User: The target is a ubiquitin-like domain-containing protein from Micrococcales.

Target sequence: MPDRHIDISLEFNGQQLDLRVPTAVTLLRLSELIGTVLAQRGIRMPPRWRLRLKDKALALGDYDVIDDFPVGDGDVFQVVSAAD

Starting nanobody, numbered sequentially along the chain: EVQLVESGGRLVRTGGSLRLSCAASGFTFNNVLMGWFRQAPGKEREVVAAILLEVEMATHASFVKGRFTISRDNAKNTVYLQMNSLKPEDTAVYYCAAQELNDDGSPGPQKYWGQGTQVTVSS

Co-folded model of the target and the binder:
Amino acid sequence: MPDRHIDISLEFNGQQLDLRVPTAVTLLRLSELIGTVLAQRGIRMPPRWRLRLKDKALALGDYDVIDDFPVGDGDVFQVVSAAD
Amino acid sequence: EVQLVESGGRLVRTGGSLRLSCAASGFTFNNVLMGWFRQAPGKEREVVAAILLEVEMATHASFVKGRFTISRDNAKNTVYLQMNSLKPEDTAVYYCAAQELNDDGSPGPQKYWGQGTQVTVSS
Repeated sequence: MPDRHIDISLEFNGQQLDLRVPTAVTLLRLSELIGTVLAQRGIRMPPRWRLRLKDKALALGDYDVIDDFPVGDGDVFQVVSAAD
Repeated sequence: EVQLVESGGRLVRTGGSLRLSCAASGFTFNNVLMGWFRQAPGKEREVVAAILLEVEMATHASFVKGRFTISRDNAKNTVYLQMNSLKPEDTAVYYCAAQELNDDGSPGPQKYWGQGTQVTVSS
């Protein structure tokens, strides 16, 4: 059986990118996977960045597994520069 | 030898649907980023969709939002592009591409291309 996936949007520099992502991964692993896909699209990331849920009072740490939290289809993740 | 063979391109009417296939051989289907690109006459080649095969993580270009879906079939080493609600501006040669990834997940230096399959959408 394939792993569970959700459809989310990534918000970065006023742009949105629609992603279908696995949920049996940590936030850190998800960030790594997103970075790989953005690199293929030629999108330059800040030297230090993290993911943050938009408009939800839910803060995940790097080692939190997405599946364990109420994160689902239609949620938006923002790319936030650590330099900010 | 790595080979990517596209198929399924043809003439369809506006509003129609089409599924493109990309058969891959010559490498394992583990640590690979595959994608569909298109190029219309006089335009630059542009990314349509991509999928990280190991985890089935997918992304789609905004201009196809809700209309196209990339997927995979591990048993056949094949990646698909399901194209719905086709428009004349989708007319292009569609190319399959594959990028092997390094052990750390970074893109390797090699990128492979298929020969392309023509999609034509009429009014």

Model: All structures and changes in binding here are computed predictions, unconfirmed by measurement.

User: What does L52I do? In CDR2, L52 rests against the target's helical residues L33 and V37.

Model: It is expected to enhance affinity and is carried forward. I52 keeps both contacts and also reaches target T36. Branching closer to the backbone probably fits this helix surface better.

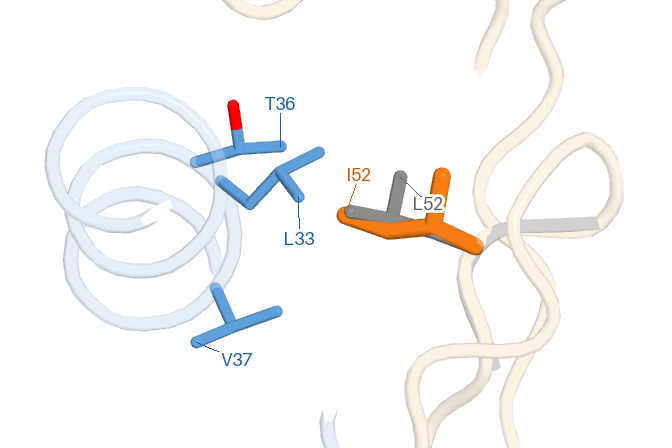
L52I beside target L33, T36 and V37, with the old side chain gray, the new one orange and target residues blue. Here and below, any dashes link polar atoms that lie close in one sampled model; the text follows the consensus of the predictions, so the two can differ.

User: What about A58T/Q99H/Q110Y? A58 in CDR2 forms a backbone-to-backbone hydrogen bond with target R20, while Q99 and Q110 in CDR3 have no stable target contact.

Model: The modelled interaction gets stronger, and all three substitutions stay. T58 preserves the backbone bond. H99 now lies against target Q40, Y110 grazes it, and binder G108 hydrogen-bonds to it, although binder G105 loses its bond to target T36. Gathering CDR3 around Q40 may explain the gain, but no substitution can be credited alone.

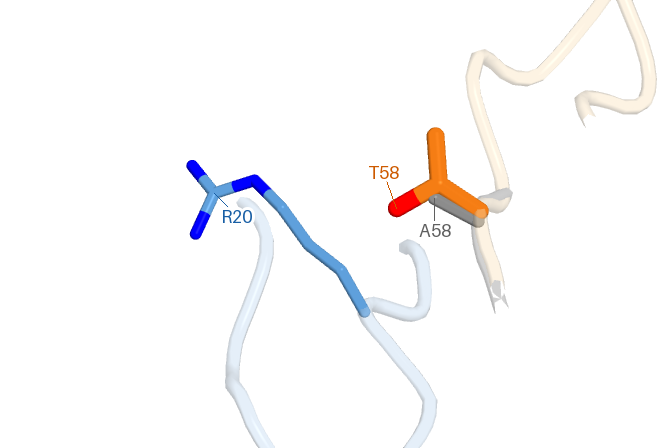
A58T beside target R20.

User: How does M57Y/T59N/G108N fare? M57 in CDR2 sits among target L19, V21, P22, L33, I34 and V37. T59 bonds to the target's D18 backbone and touches V37, and G108 bonds to target Q40.

Model: It is far inferior by the score and is dropped. No reliable bound arrangement emerges, so the new contacts are unknown. Tyrosine may be too bulky for the hydrophobic groove between strand and helix, though the other substitutions could also be responsible.

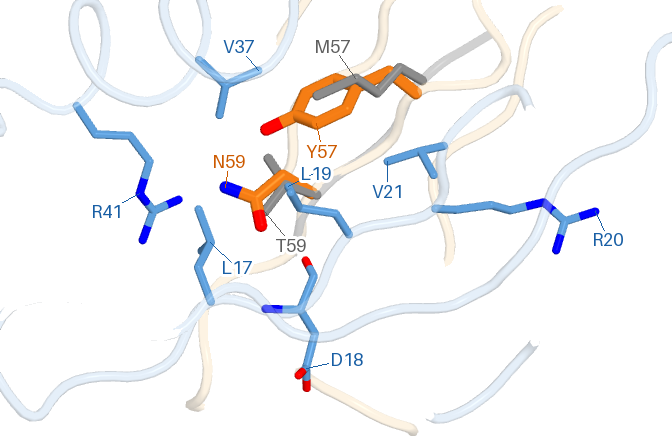
M57Y/T59N laid onto the earlier design's pose, near target D18, L19, V21 and V37.

User: And M57F/T59D, replacing the same groove methionine and the threonine bonded to target D18?

Model: This is expected to reduce affinity greatly, so the best design so far stands. Again, the binder cannot be placed with confidence. A rigid ring might crowd the groove, and aspartate might bring charge too close to nonpolar side chains.

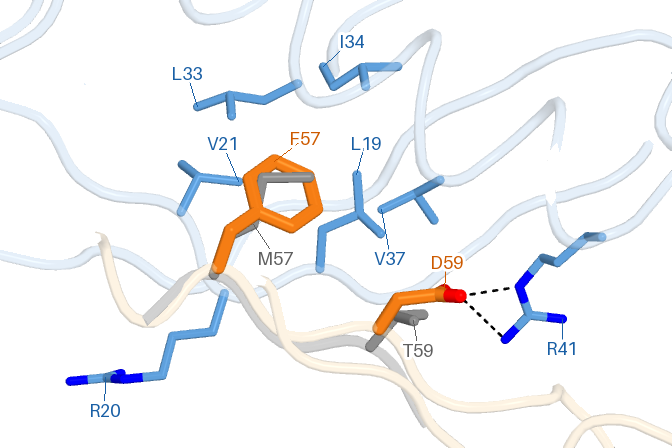
M57F/T59D near target L19, V21, L33, I34 and V37.

User: What happens with I52V/E54I/T59V? In CDR2, I52 contacts target L33, E54 brushes target R29, and T59 meets target D18 and V37.

Model: The modelled interaction gets weaker, and the design is set aside. V52 only grazes target L33 and V37, and I54 has no lasting contact. V59 nestles against target L17, L19 and V37 but loses the D18 bond. Its added hydrophobic contact may not repay the lost hydroxyl and the looser fit at 52.

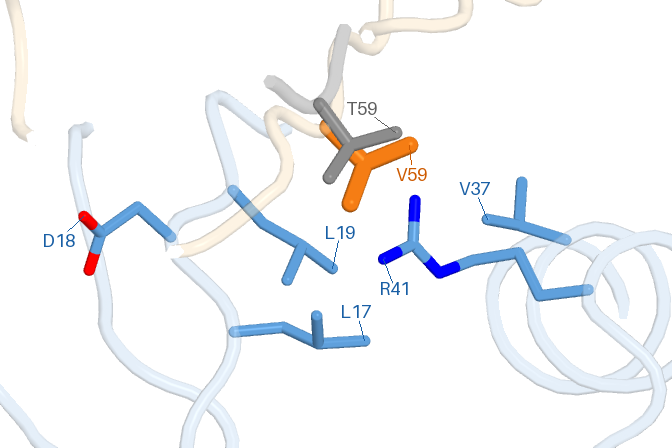
T59V among target L17, D18, L19, V37 and R41.

User: How about V32Y/M57L? V32 in CDR1 has no steady target contact, while M57 occupies the groove.

Model: This is superior by the score and becomes the best design so far. Y32 also stays off the target. L57 touches target V21, P22 and L33, a smaller patch than before, while binder E56 gains packing against target H5, and binder T59 against target L19. Leucine may let CDR2 settle more snugly, but an indirect effect of Y32 remains possible.

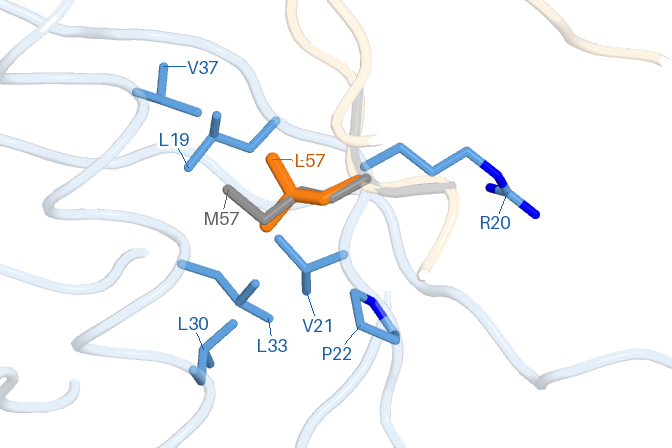
M57L among target L19, V21, P22, L33 and V37.

User: What of I52F/P107G? I52 lies against target L33 and V37, and P107 in CDR3 against target A39.

Model: The pair is expected to reduce affinity and is not kept. F52 adds target T36 to its contacts, while G107 hardly reaches A39. The ring may fit awkwardly, or replacing rigid proline with glycine may loosen CDR3.

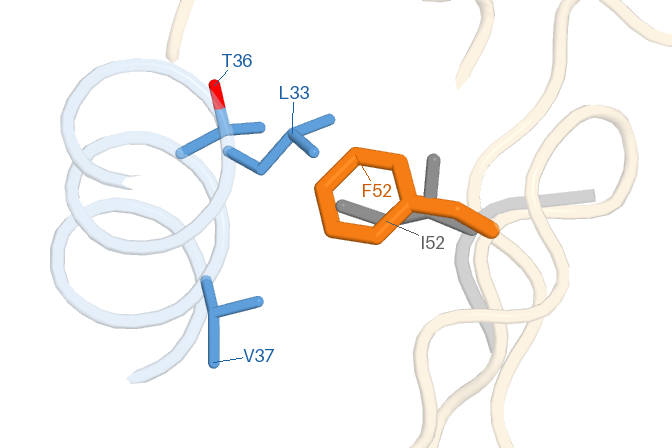
I52F beside target L33, T36 and V37.

User: And E56G/L101V/P109T? E56 contacts target H5 through packing and a backbone hydrogen bond. In CDR3, L101 rests on target T36 and P109 grazes target Q40.

Model: The modelled interaction is about unchanged, and nothing is carried forward. G56 only brushes target H5 and R20, and V101 loses T36. However, the T109 backbone bonds to target Q40, and binder Y110 presses against it. Those gains may offset the losses.

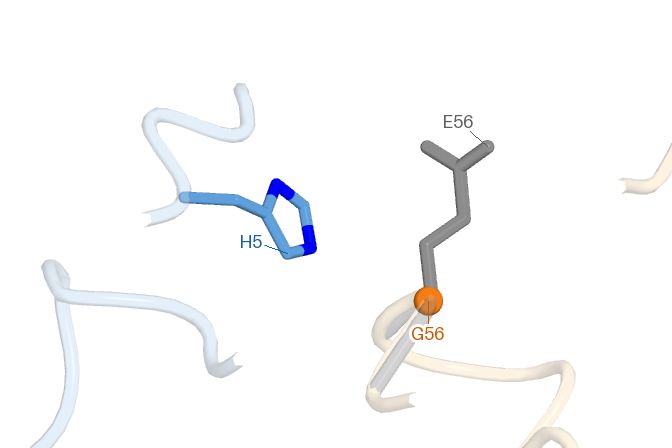
E56G beside target H5.

User: What does G108Y do alone, given that glycine's backbone bond to target Q40?

Model: It is roughly level by the score, so G108 stays. Y108 loses the bond and only skims Q40, suggesting that this particular bond is dispensable.

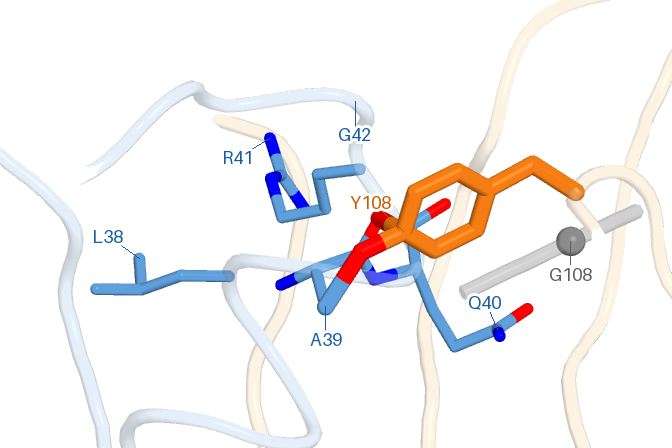
G108Y near target A39, Q40 and R41.

User: How does N30G/L33V/I52L compare? In CDR1, N30 has no stable target contact and binder L33 leans on target Q40. I52 meets target L33 and V37.

Model: It is inferior by the score and is discarded. G30 stays off the target, and V33 and L52 keep the same partners. Binder H99 and G108 lose their hydrogen bonds to target Q40, while binder T59 and H60 gain bonds to target R41. That exchange may be unfavorable.

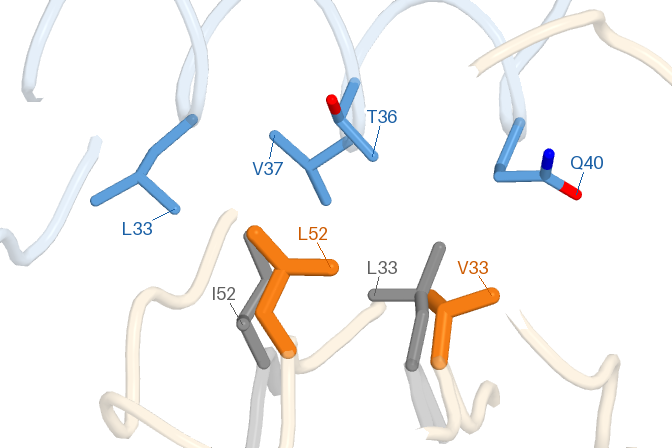
Binder L33V/I52L beside target L33, T36, V37 and Q40.

User: And just L33V/I52L, at those same contacts with the target helix?

Model: This too is expected to reduce affinity and is dropped, so the decline does not require N30G. V33 still meets target Q40, while L52 retains target L33 but loses V37. A poorer fit for leucine would agree with the earlier gain from L52I.

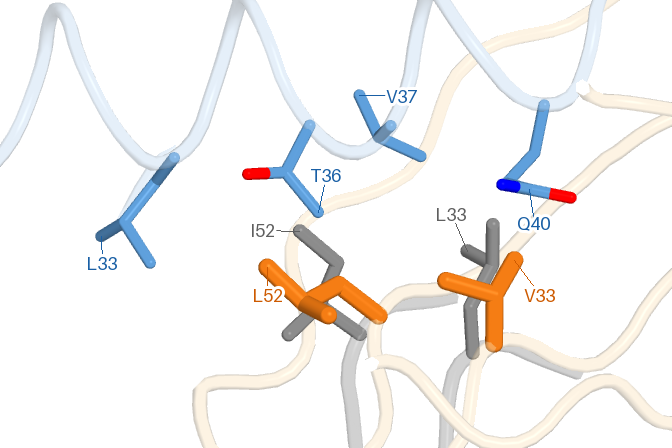
Binder L33V/I52L with target L33, T36, V37 and Q40.

User: What about L33V alone, shortening the binder side chain against target Q40?

Model: The modelled interaction weakens, so leucine stays. V33 still touches Q40, which loses its bond to binder G108 and gains one to binder Y110. The contacts do not clearly explain the decline, though leucine's shape may support Q40 better.

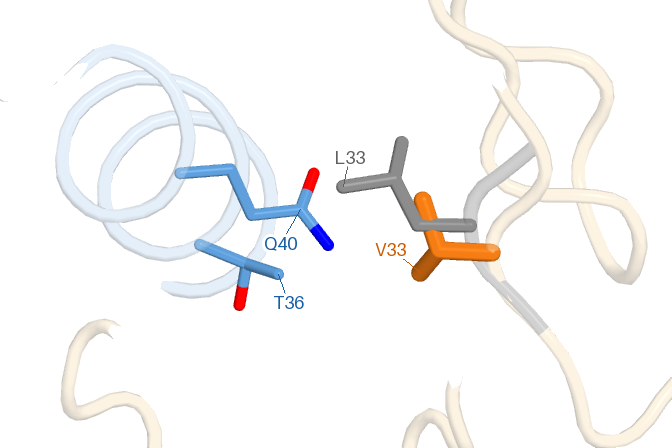
Binder L33V beside target T36 and Q40.

User: What comes of L33V/E56G/P109T? Binder L33 and, lightly, P109 touch target Q40, while E56 holds target H5.

Model: The design is inferior by the score and is not adopted. V33 and G56 make only glancing contacts, the bond from 56 to H5 disappears, and T109 has no steady partner. L33V could account for the decline, possibly compounded by E56G.

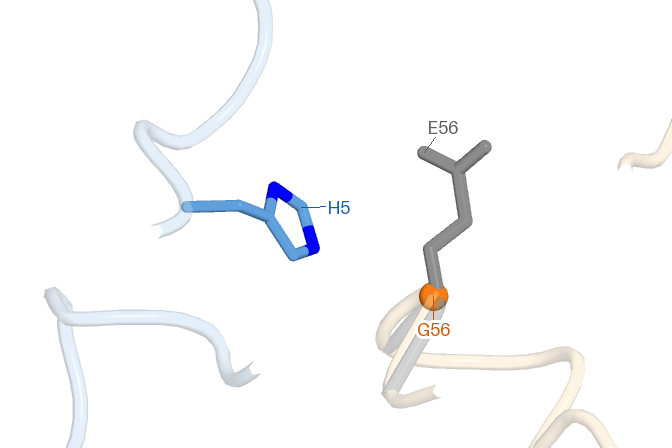
E56G next to target H5.

User: And L33V/E56G/L101V, where the old residues meet target Q40, H5 and T36, respectively?

Model: It is expected to reduce affinity, leaving the best design so far in place. V33 and V101 merely brush target T36, and G56 skims target H5 and R20. Shrinking these side chains probably loosens the fit, despite new packing by binder I52 and Y110.

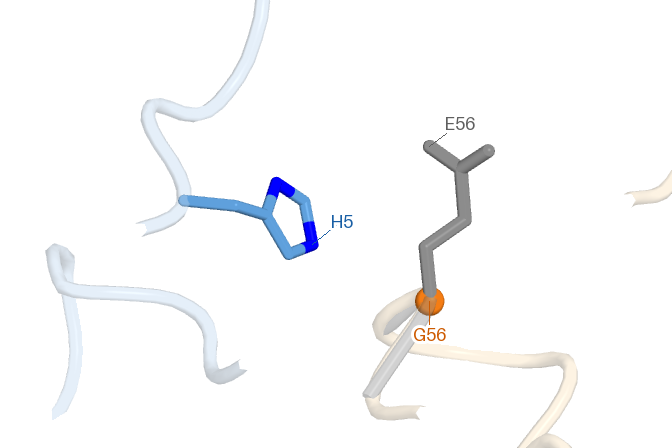
E56G with target H5.

User: What does T58E do? T58 pairs its backbone with that of target R20.

Model: The modelled interaction gets weaker, so T58 remains. E58 keeps the backbone bond and adds packing against R20, so the contacts do not explain the result. No salt bridge appears, and glutamate may pay a cost for shedding water.

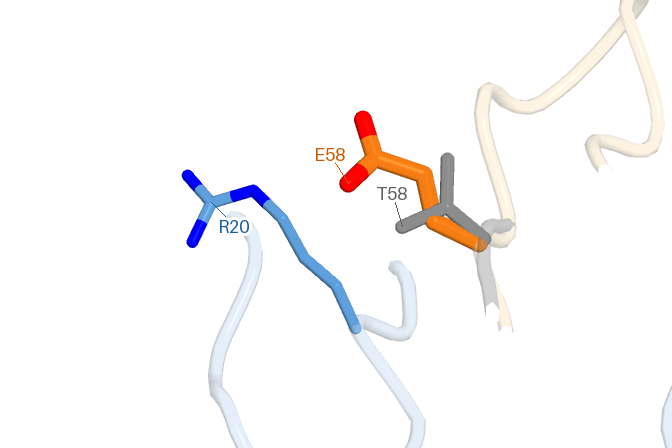
T58E beside target R20.

User: How about L33Q/G108N? Binder L33 rests against target Q40, and the G108 backbone bonds to it.

Model: The pair is inferior by the score and is left out. Q33 keeps the packing and adds a hydrogen bond to Q40, but N108 loses contact and binder P107 leaves target A39. Either a displaced CDR3 or added polarity at 33 could outweigh the new bond.

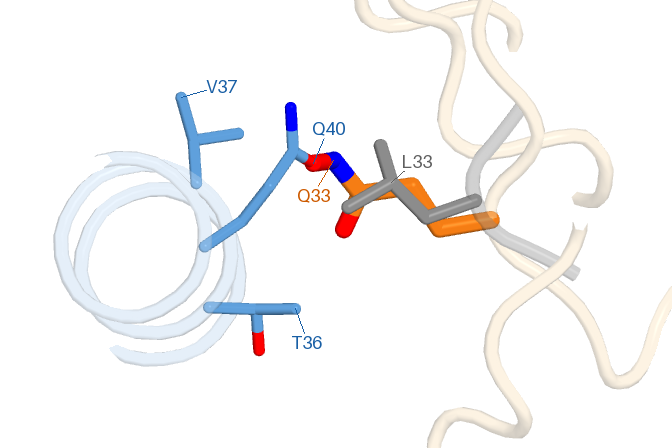
Binder L33Q near target T36, V37 and Q40.

User: Which design is best overall, and what does this target want from a binder?

Model: The best carries V32Y/L52I/M57L/A58T/Q99H/Q110Y. It is expected to enhance affinity greatly over the start, and its interface is predicted with confidence.

Final sequence: EVQLVESGGRLVRTGGSLRLSCAASGFTFNNYLMGWFRQAPGKEREVVAAIILEVELTTHASFVKGRFTISRDNAKNTVYLQMNSLKPEDTAVYYCAAHELNDDGSPGPYKYWGQGTQVTVSS

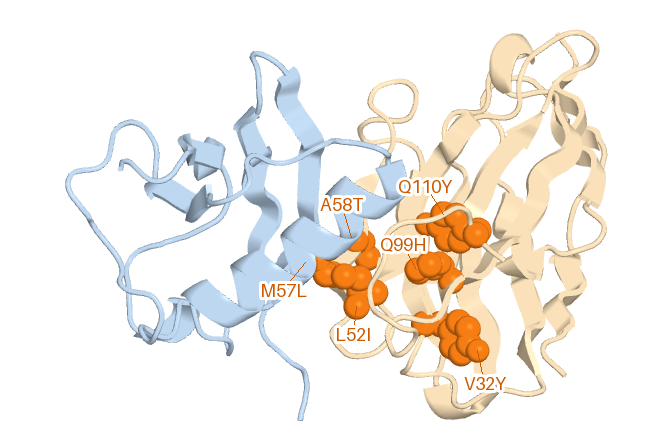
The final complex, with the target pale blue, the binder pale orange and side chains that differ from the start as orange spheres.

The predictions favor a CDR2 that follows the target's strands, with backbone bonds from binder V55 and E56 to target H5 and from T58 to target R20. Binder T59 supplies a small hydroxyl-bearing side chain for the target's D18 backbone. Medium-sized aliphatic residues, I52 and L57, cover the hydrophobic patch of target V21, P22, L33 and V37. Binder E54 and framework K65 add salt bridges to target R29 and D18, respectively.

Along the helix, the predictions favor surrounding target Q40 with binder L33 and H99, while L101 and P107 rest on target T36 and A39. In the binder, they disfavor valine at 33, leucine at 52 and glutamate at 58. Aromatic rings at 52 or 57 and replacements of T59 also look best avoided, although that evidence comes only from combined substitutions.